A loop tryptophan is the most distinctive residue of this site on bacterial Peptidase P60, and the starting nanobody surrounds it with framework residues and all three complementarity-determining regions (CDRs). All structures and binding effects described here are computed, not measured.

Target: MYRKLLLSLLTLLLAACSSTPEPPPAPRQSSAFDGFYQQWRGVPYRMGGASRAGLDCSAFTQLAYSQVLGFNLPRTTESQASIGKPVDRYRLQHGDLVFFKTGWQQYHVGVYTGAGEFIHASTSKGVIRSRLDNVYWNSRYWQARRVTQ

Starting binder: EVQLVESGGGLVKPGGSLRLSCAASGFTFSNYDMAWFRQAPGKEREFVSAILWNGFTDYADSVKGRFTISRDNAKNSLYLQMNSLRAEDTAVYYCAAQNGYDGDTSTVRSPDYWGQGTLVTVSS

Structure prediction before any mutation:
Amino acid sequence: MYRKLLLSLLTLLLAACSSTPEPPPAPRQSSAFDGFYQQWRGVPYRMGGASRAGLDCSAFTQLAYSQVLGFNLPRTTESQASIGKPVDRYRLQHGDLVFFKTGWQQYHVGVYTGAGEFIHASTSKGVIRSRLDNVYWNSRYWQARRVTQ
Amino acid sequence: EVQLVESGGGLVKPGGSLRLSCAASGFTFSNYDMAWFRQAPGKEREFVSAILWNGFTDYADSVKGRFTISRDNAKNSLYLQMNSLRAEDTAVYYCAAQNGYDGDTSTVRSPDYWGQGTLVTVSS
């Protein structure tokens, strides 16, 4: 009696182990933003810049959206912060714009690329990938916007 | 009616300390970014320090390590602790407020509200 019960329990446990995780399909947009990042990584920051000689944070997002999505963002961080639909931080998707307040009336923007990461033109390091949970960026997080869809 | 009322200014010797206060009323204080500015005679008004709605602080390079900004949302009050004061710190100090949750990010050159100022004189 108890041997048949043990076999039944073991069979149930083995059946439960067959739940293969469905790997999330990588969105095609996330691949294209990763490719864009590899092209531009390390380009220095330059206020008002929009070229490989140097660019600022909103020029970087403008170029990313133009090349990856064929969509023309406004030139300034302030204007970009008011377009599209607001997005909860817990519902970020590849391509969402993430915004920060870095000081009194000072704003910064990047492109979310999944896994808690975003790409941006950093004032100190040029075009880099950074983490949202980094102490500096987490404490300055302001909002996110979904421009397409 | 919105009011920002600074206090705590005065005469202090170089190397001394002073604590400024700004009492706020007429708006939801905890939703606002708060800042200190100063204006020396014959100079333009300049940024000193800010504390954002979420508690993040920002300082001008000239005051880092000497000044500490803080806020008490329960008392609707903003503070500036000024240590190691120098003659160059002599100015009228102004409290300023700007809505920290408002989505209006157009180029903003002026805060929503200003106080009337409190004079700090650093002299031997």
């Amino acid at each position: 009696m108890y041997r048949k019960l043990l076999l039944s329990l073991l069979t149930l446990l083995l059946a439960a182990c067959s739940s293969t995780p469905e790997p999330p399909p990588a969105p095609r947009q996330s691949s294209a933003f990763d490719g864009f990042y590899q092209q531009w990584r390390g380009v220095p920051y330059r206020m008002g810049g929009a070229s490989r000689a140097g660019l600022d944070c909103s020029a970087f997002t403008q170029l990313a959206y133009s090349q990856v999505l064929g969509f023309n963002l406004p030139r300034t961080t302030e204007s970009q912060a008011s377009i599209g639909k607001p997005v909860d931080r817990y519902r970020l998707q590849h391509g969402d714009l993430v915004f920060f307040k870095t000081g009194w009336q000072q704003y910064h923007v990047g492109v979310y690329t999944g896994a808690g990461e975003f790409i941006h033109a950093s004032t100190s390091k040029g075009v880099i990938r950074s983490r949202l949970d980094n102490v500096y960026w987490n404490s300055r997080y302001w909002q996110a916007r979904r421009v397409t869809q | 009616e919105v009011q920002l009322v600074e206090s705590g200014g005065g005469l202090v010797k170089p190397g001394g300390s002073l604590r400024l206060s700004c009492a706020a009323s007429g708006f939801t204080f905890s939703n606002y970014d708060m800042a200190w500015f100063r204006q020396a005679p014959g100079k333009e008004r300049e940024f000193v320090s800010a504390i954002l709605w979420n508690g993040f602080t920002d300082y001008a390079d000239s005051v880092k390590g000497r000044f500490t900004i803080s806020r008490d949302n329960a008392k609707n009050s903003l503070y500036l602790q000024m240590n190691s004061l120098r003659a160059e710190d002599t100015a009228v100090y102004y409290c300023a407020a700007q809505n920290g949750y408002d989505g209006d990010t157009s180029t903003v050159r002026s805060p929503d509200y200003w106080g009337q100022g409190t004079l700090v004189t650093v002299s031997s």

Numbering is sequential along each chain, not by an antibody scheme. The tryptophan, target W104, lies against binder D33, A35, F37, F47, A50, Q98 and P111. Each mutation is made in the running best, initially the starting binder.

## D33I

Binder D33 in CDR1 forms a salt bridge with target K101 and rests against W104. D33I is predicted to harm binding. No reliable pose emerges, but isoleucine cannot pair with the lysine's charge, a likely cost.

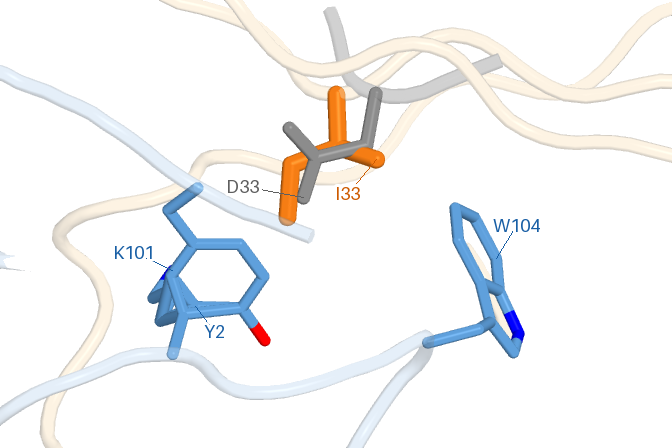
D33I with target Y2, K101 and W104, showing the old side chain in gray, the new in orange and target residues in blue. Here and below, any dashes link polar atoms that lie close in one sampled model; the text follows the consensus of the predictions, so the two can differ.

## A35L

A35L enlarges a CDR1 alanine that lies against target W104. It destabilizes the modelled complex. The mutant's placement is uncertain, though leucine plausibly takes space the tryptophan needs.

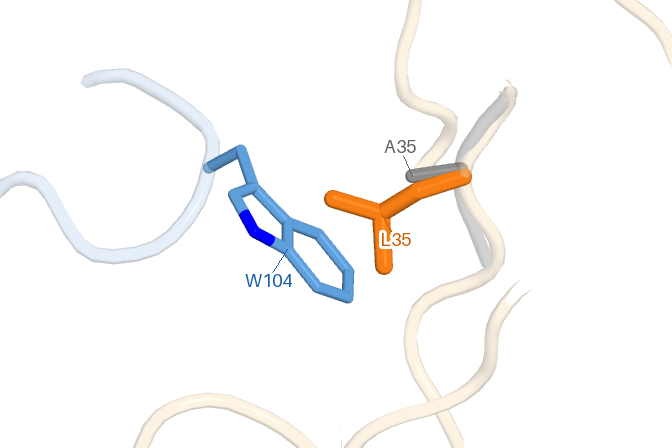
A35L laid onto the earlier pose, beside target W104.

## R109H

Binder R109 in CDR3 only grazes target Q105. With R109H, the binder is predicted to underperform the running best. It has no dependable pose, and so faint an original contact does not explain the loss.

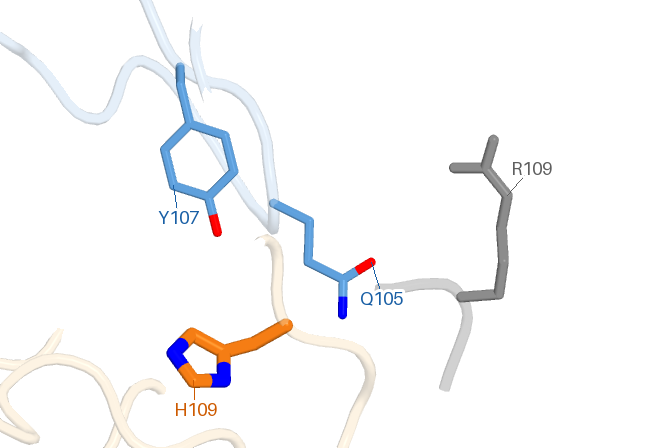
R109H laid onto the earlier pose, with target Q105 and Y107.

## G103V

G103V adds a side chain to a CDR3 glycine that brushes target S82 and W142. Predicted binding is tighter than for the running best, and the mutation is carried forward. Valine packs against target A81 and W142, while binder T105 loses its packing on target E78. The new nonpolar contact appears to outweigh that loss.

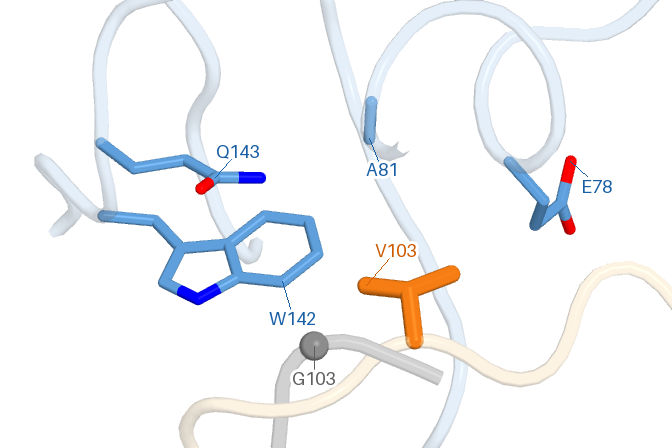
G103V with target E78, A81, W142 and Q143.

## Y101E

Binder Y101 in CDR3 makes marginal contact with target W142. For Y101E, computed affinity is far lower than for the running best. No pose is trustworthy; losing the ring or adding a charge may disturb the loop.

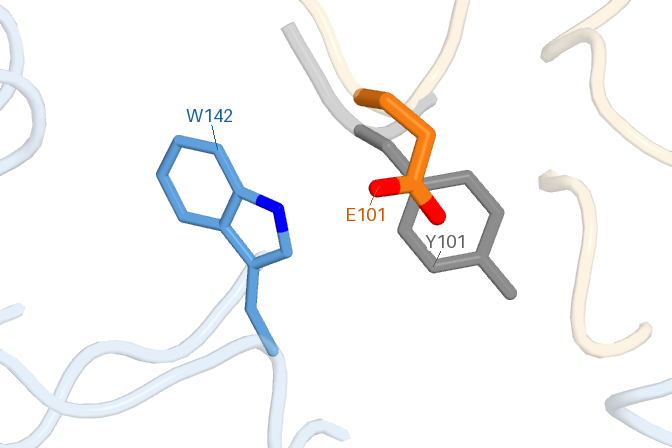
Y101E near target W142.

## W53F

Binder W53 in CDR2 lies against target K101 and W142. W53F is harmful to predicted binding. Phenylalanine keeps both partners, but its smaller ring probably covers them less fully.

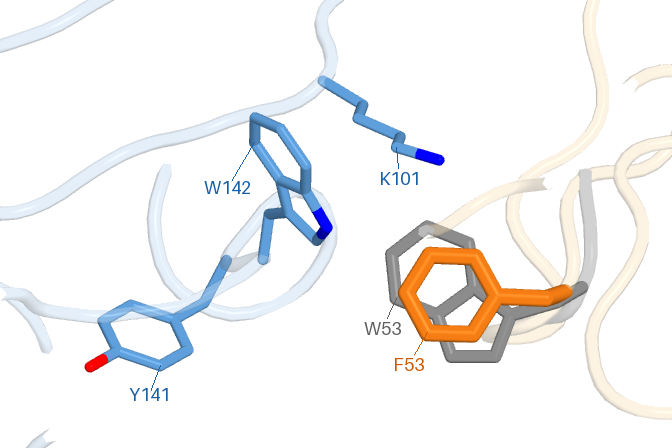
W53F with target K101, Y141 and W142.

## T105H

Binder T105 in CDR3 now only skims E78, S79 and S82 on a target helix. T105H leaves the modelled complex about as stable as before and is not kept. Histidine packs against target E78, apparently for little net benefit.

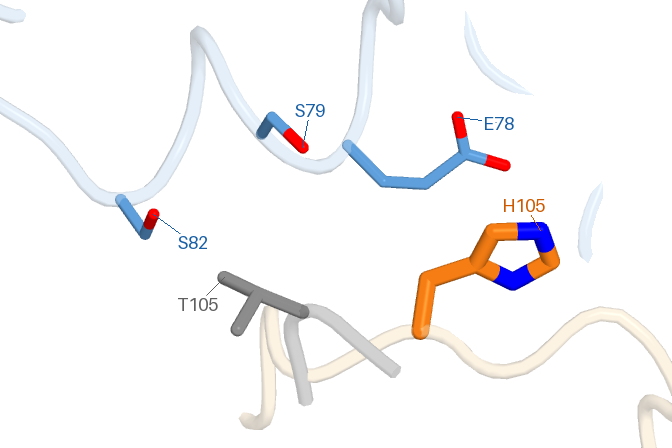
T105H with target E78, S79 and S82.

## W53Q

W53Q puts a polar amide in place of the binder ring that meets target K101 and W142. The mutant is expected to underperform the running best. Glutamine holds no lasting target contact. Together with W53F, this suggests that the position needs a broad aromatic surface.

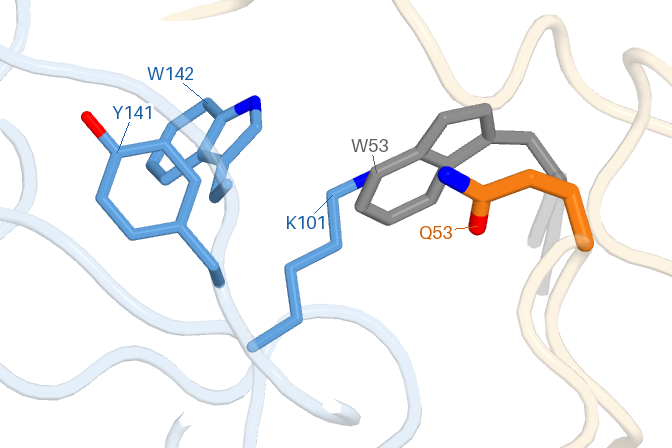
W53Q with target K101, Y141 and W142.

## Q98Y

Binder Q98 in CDR3 sits against target W104 and Q105 and hydrogen-bonds to the latter. Q98Y is predicted to bind far more loosely than the running best. The mutant cannot be placed with confidence; a rigid ring may neither fit here nor reproduce the amide's hydrogen bond.

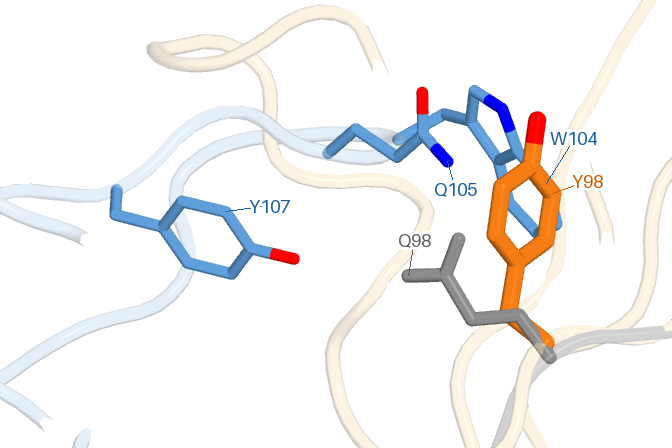
Q98Y laid onto the earlier pose, with target W104, Q105 and Y107.

## G100A

The backbone of binder G100 in CDR3 hydrogen-bonds to target K101 and W142. G100A has higher computed affinity than the running best and is retained alongside G103V. The same bonds persist, so contacts do not explain the gain. Alanine may restrict the backbone to a shape suited to forming them.

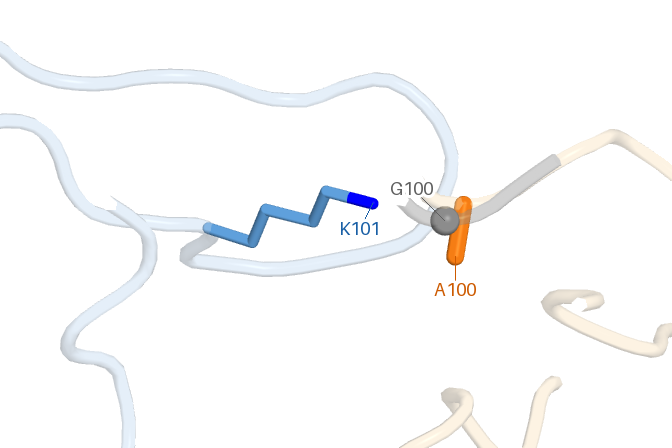
G100A beside target K101.

## S110T

Binder S110 in CDR3 lightly touches target Q105. S110T is predicted to be very harmful to binding. No reliable pose results, and the slight original contact leaves the large effect unexplained. Threonine's branching might distort the loop next to binder P111.

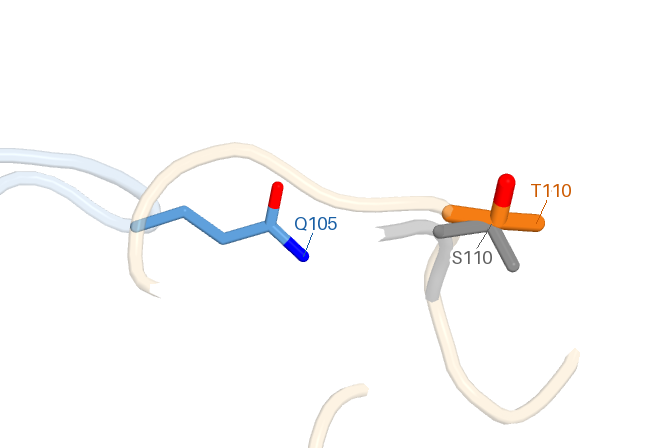
S110T laid onto the earlier pose, near target Q105.

## Y101K

In the running best, binder Y101 has no persistent target contact. Y101K destabilizes the modelled complex. Lysine also finds no steady partner, and binder A100 loses its backbone hydrogen bond to target W142. Since both charges fare poorly here, the tyrosine may support the loop's shape.

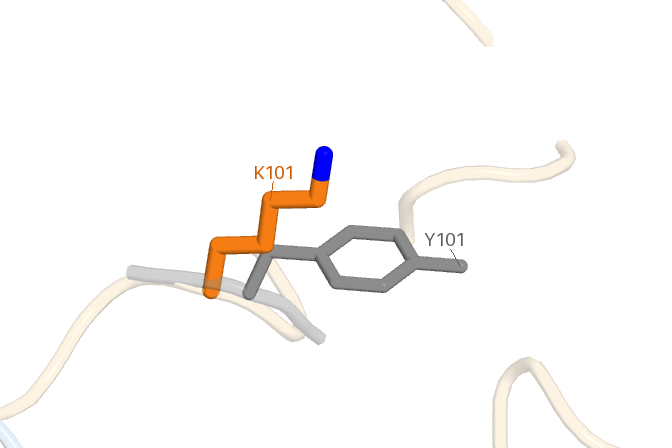
Y101K, with no target residue close enough to be drawn.

## D58M

Binder D58 in CDR2 lies against target G103 and hydrogen-bonds to the backbone of target W104. D58M underperforms the running best in predicted binding. Methionine packs against both residues but gives up the hydrogen bond, and binder F56 loses its packing on target T102. Nonpolar contact seems a poor substitute for a polar partner to this backbone.

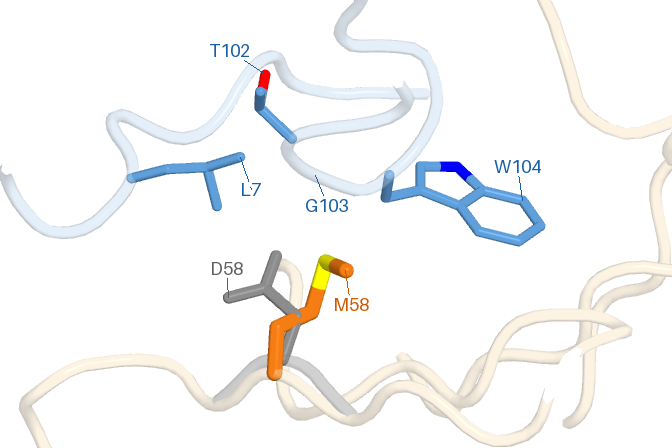
D58M with the old binder laid onto the new pose, showing target L7, T102, G103 and W104.

## D102T

D102T removes a charge from a CDR3 position that has no consistent contact with the target. The mutant is predicted to bind more tightly than the running best and replaces it. Threonine makes no steady contact either, so any explanation is indirect, perhaps a change in loop conformation or electrostatics.

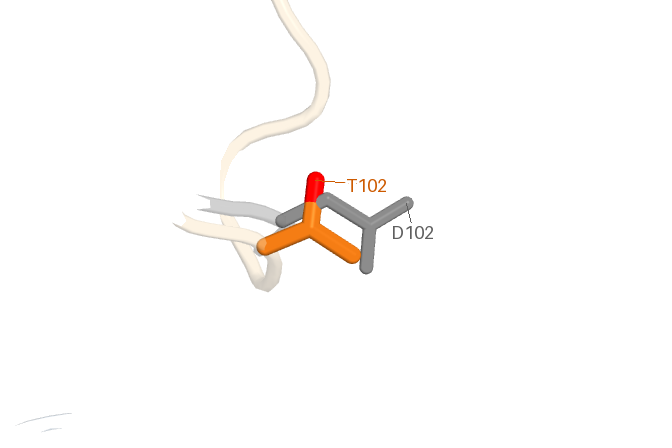
D102T, with no target residue near enough to show.

## A35M

A35M places a long, flexible side chain where the binder's alanine meets target W104. Computed affinity is far lower than for the running best. The pose is uncertain, but with leucine also disfavored, the position seems to lack room for bulk.

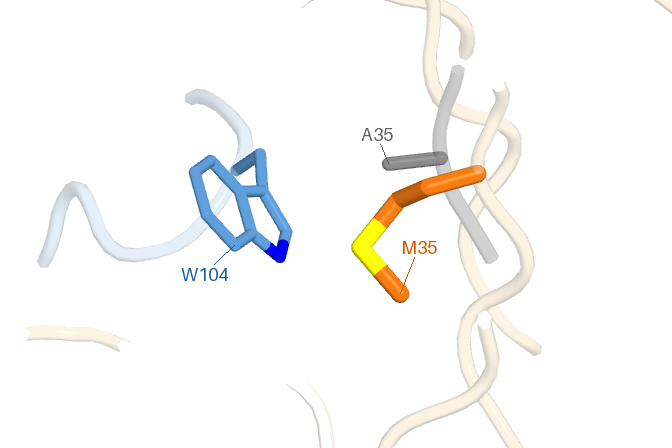
A35M beside target W104.

## D33E

D33E lengthens the binder acid that pairs with target K101 and contacts W104. It is predicted to harm binding severely. Glutamate keeps the salt bridge and packs against target K101, but the W104 contact disappears, as does the hydrogen bond from binder A100 to target W142. Taken with D33I, this implies that reach matters as well as charge.

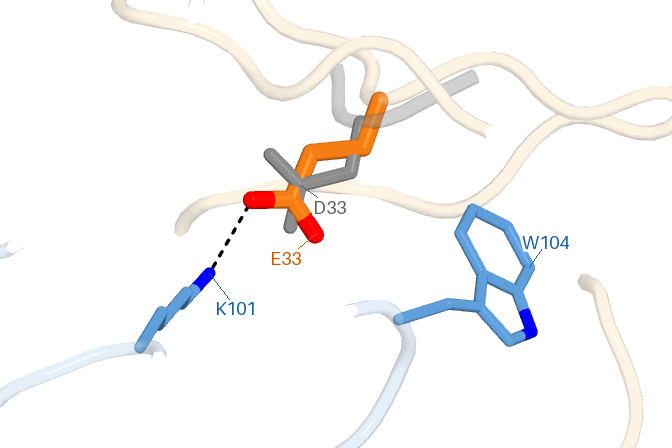
D33E with target K101 and W104.

## A100E

Binder A100 hydrogen-bonds through its backbone to target K101 and W142. A100E strongly destabilizes the modelled complex. Both bonds survive, so the contacts do not account for the loss. Glutamate gains no salt bridge with the lysine and may bring uncompensated charge or bulk into the interface.

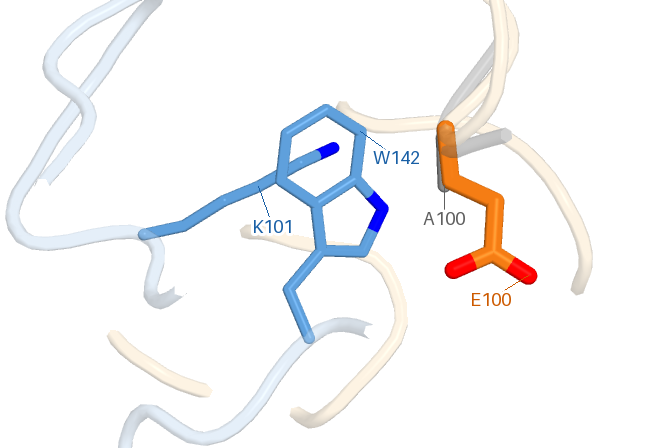
A100E with target K101 and W142.

## The best design

The overall best carries G100A/D102T/G103V, all in CDR3. Its predicted binding is far better than that of the starting binder, and its interface is modelled with moderate confidence.

Final binder: EVQLVESGGGLVKPGGSLRLSCAASGFTFSNYDMAWFRQAPGKEREFVSAILWNGFTDYADSVKGRFTISRDNAKNSLYLQMNSLRAEDTAVYYCAAQNAYTVDTSTVRSPDYWGQGTLVTVSS

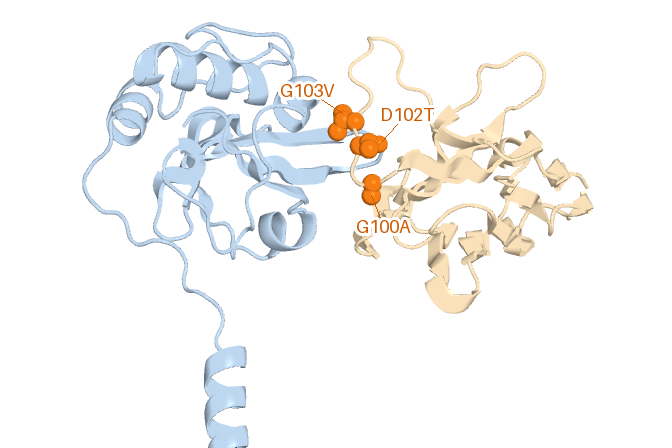
The final complex, with the target pale blue, the binder pale orange and the G100A/D102T/G103V side chains as orange spheres.

## What the target wants

The predictions favor a close-fitting pocket for target W104, built from aromatic F37 and F47, small A35 and A50, and P111 of the binder. Polar binder residues complete it: a short acid at 33 for target K101, aspartate at 58 for the W104 backbone, and glutamine at 98, which in the final design hydrogen-bonds to target Q105 and Y107.

Beside the pocket, binder L52 and W53 cover target K101, with tryptophan preferred at 53, where it also meets target W142. Binder N54 hydrogen-bonds to the target S139 backbone, and binder F56 lies against target T102 and R140. In CDR3, the models favor alanine at 100, tyrosine at 101, threonine at 102 and valine at 103, which in the final design packs against target E78, Y107 and W142.

The predictions argue against bulk at binder positions 35 and 98, a longer or nonpolar residue at 33, methionine at 58, an acid at 100 and either charge at 101. They also favor keeping binder R109 and S110: a residue with little target contact is not necessarily free to change.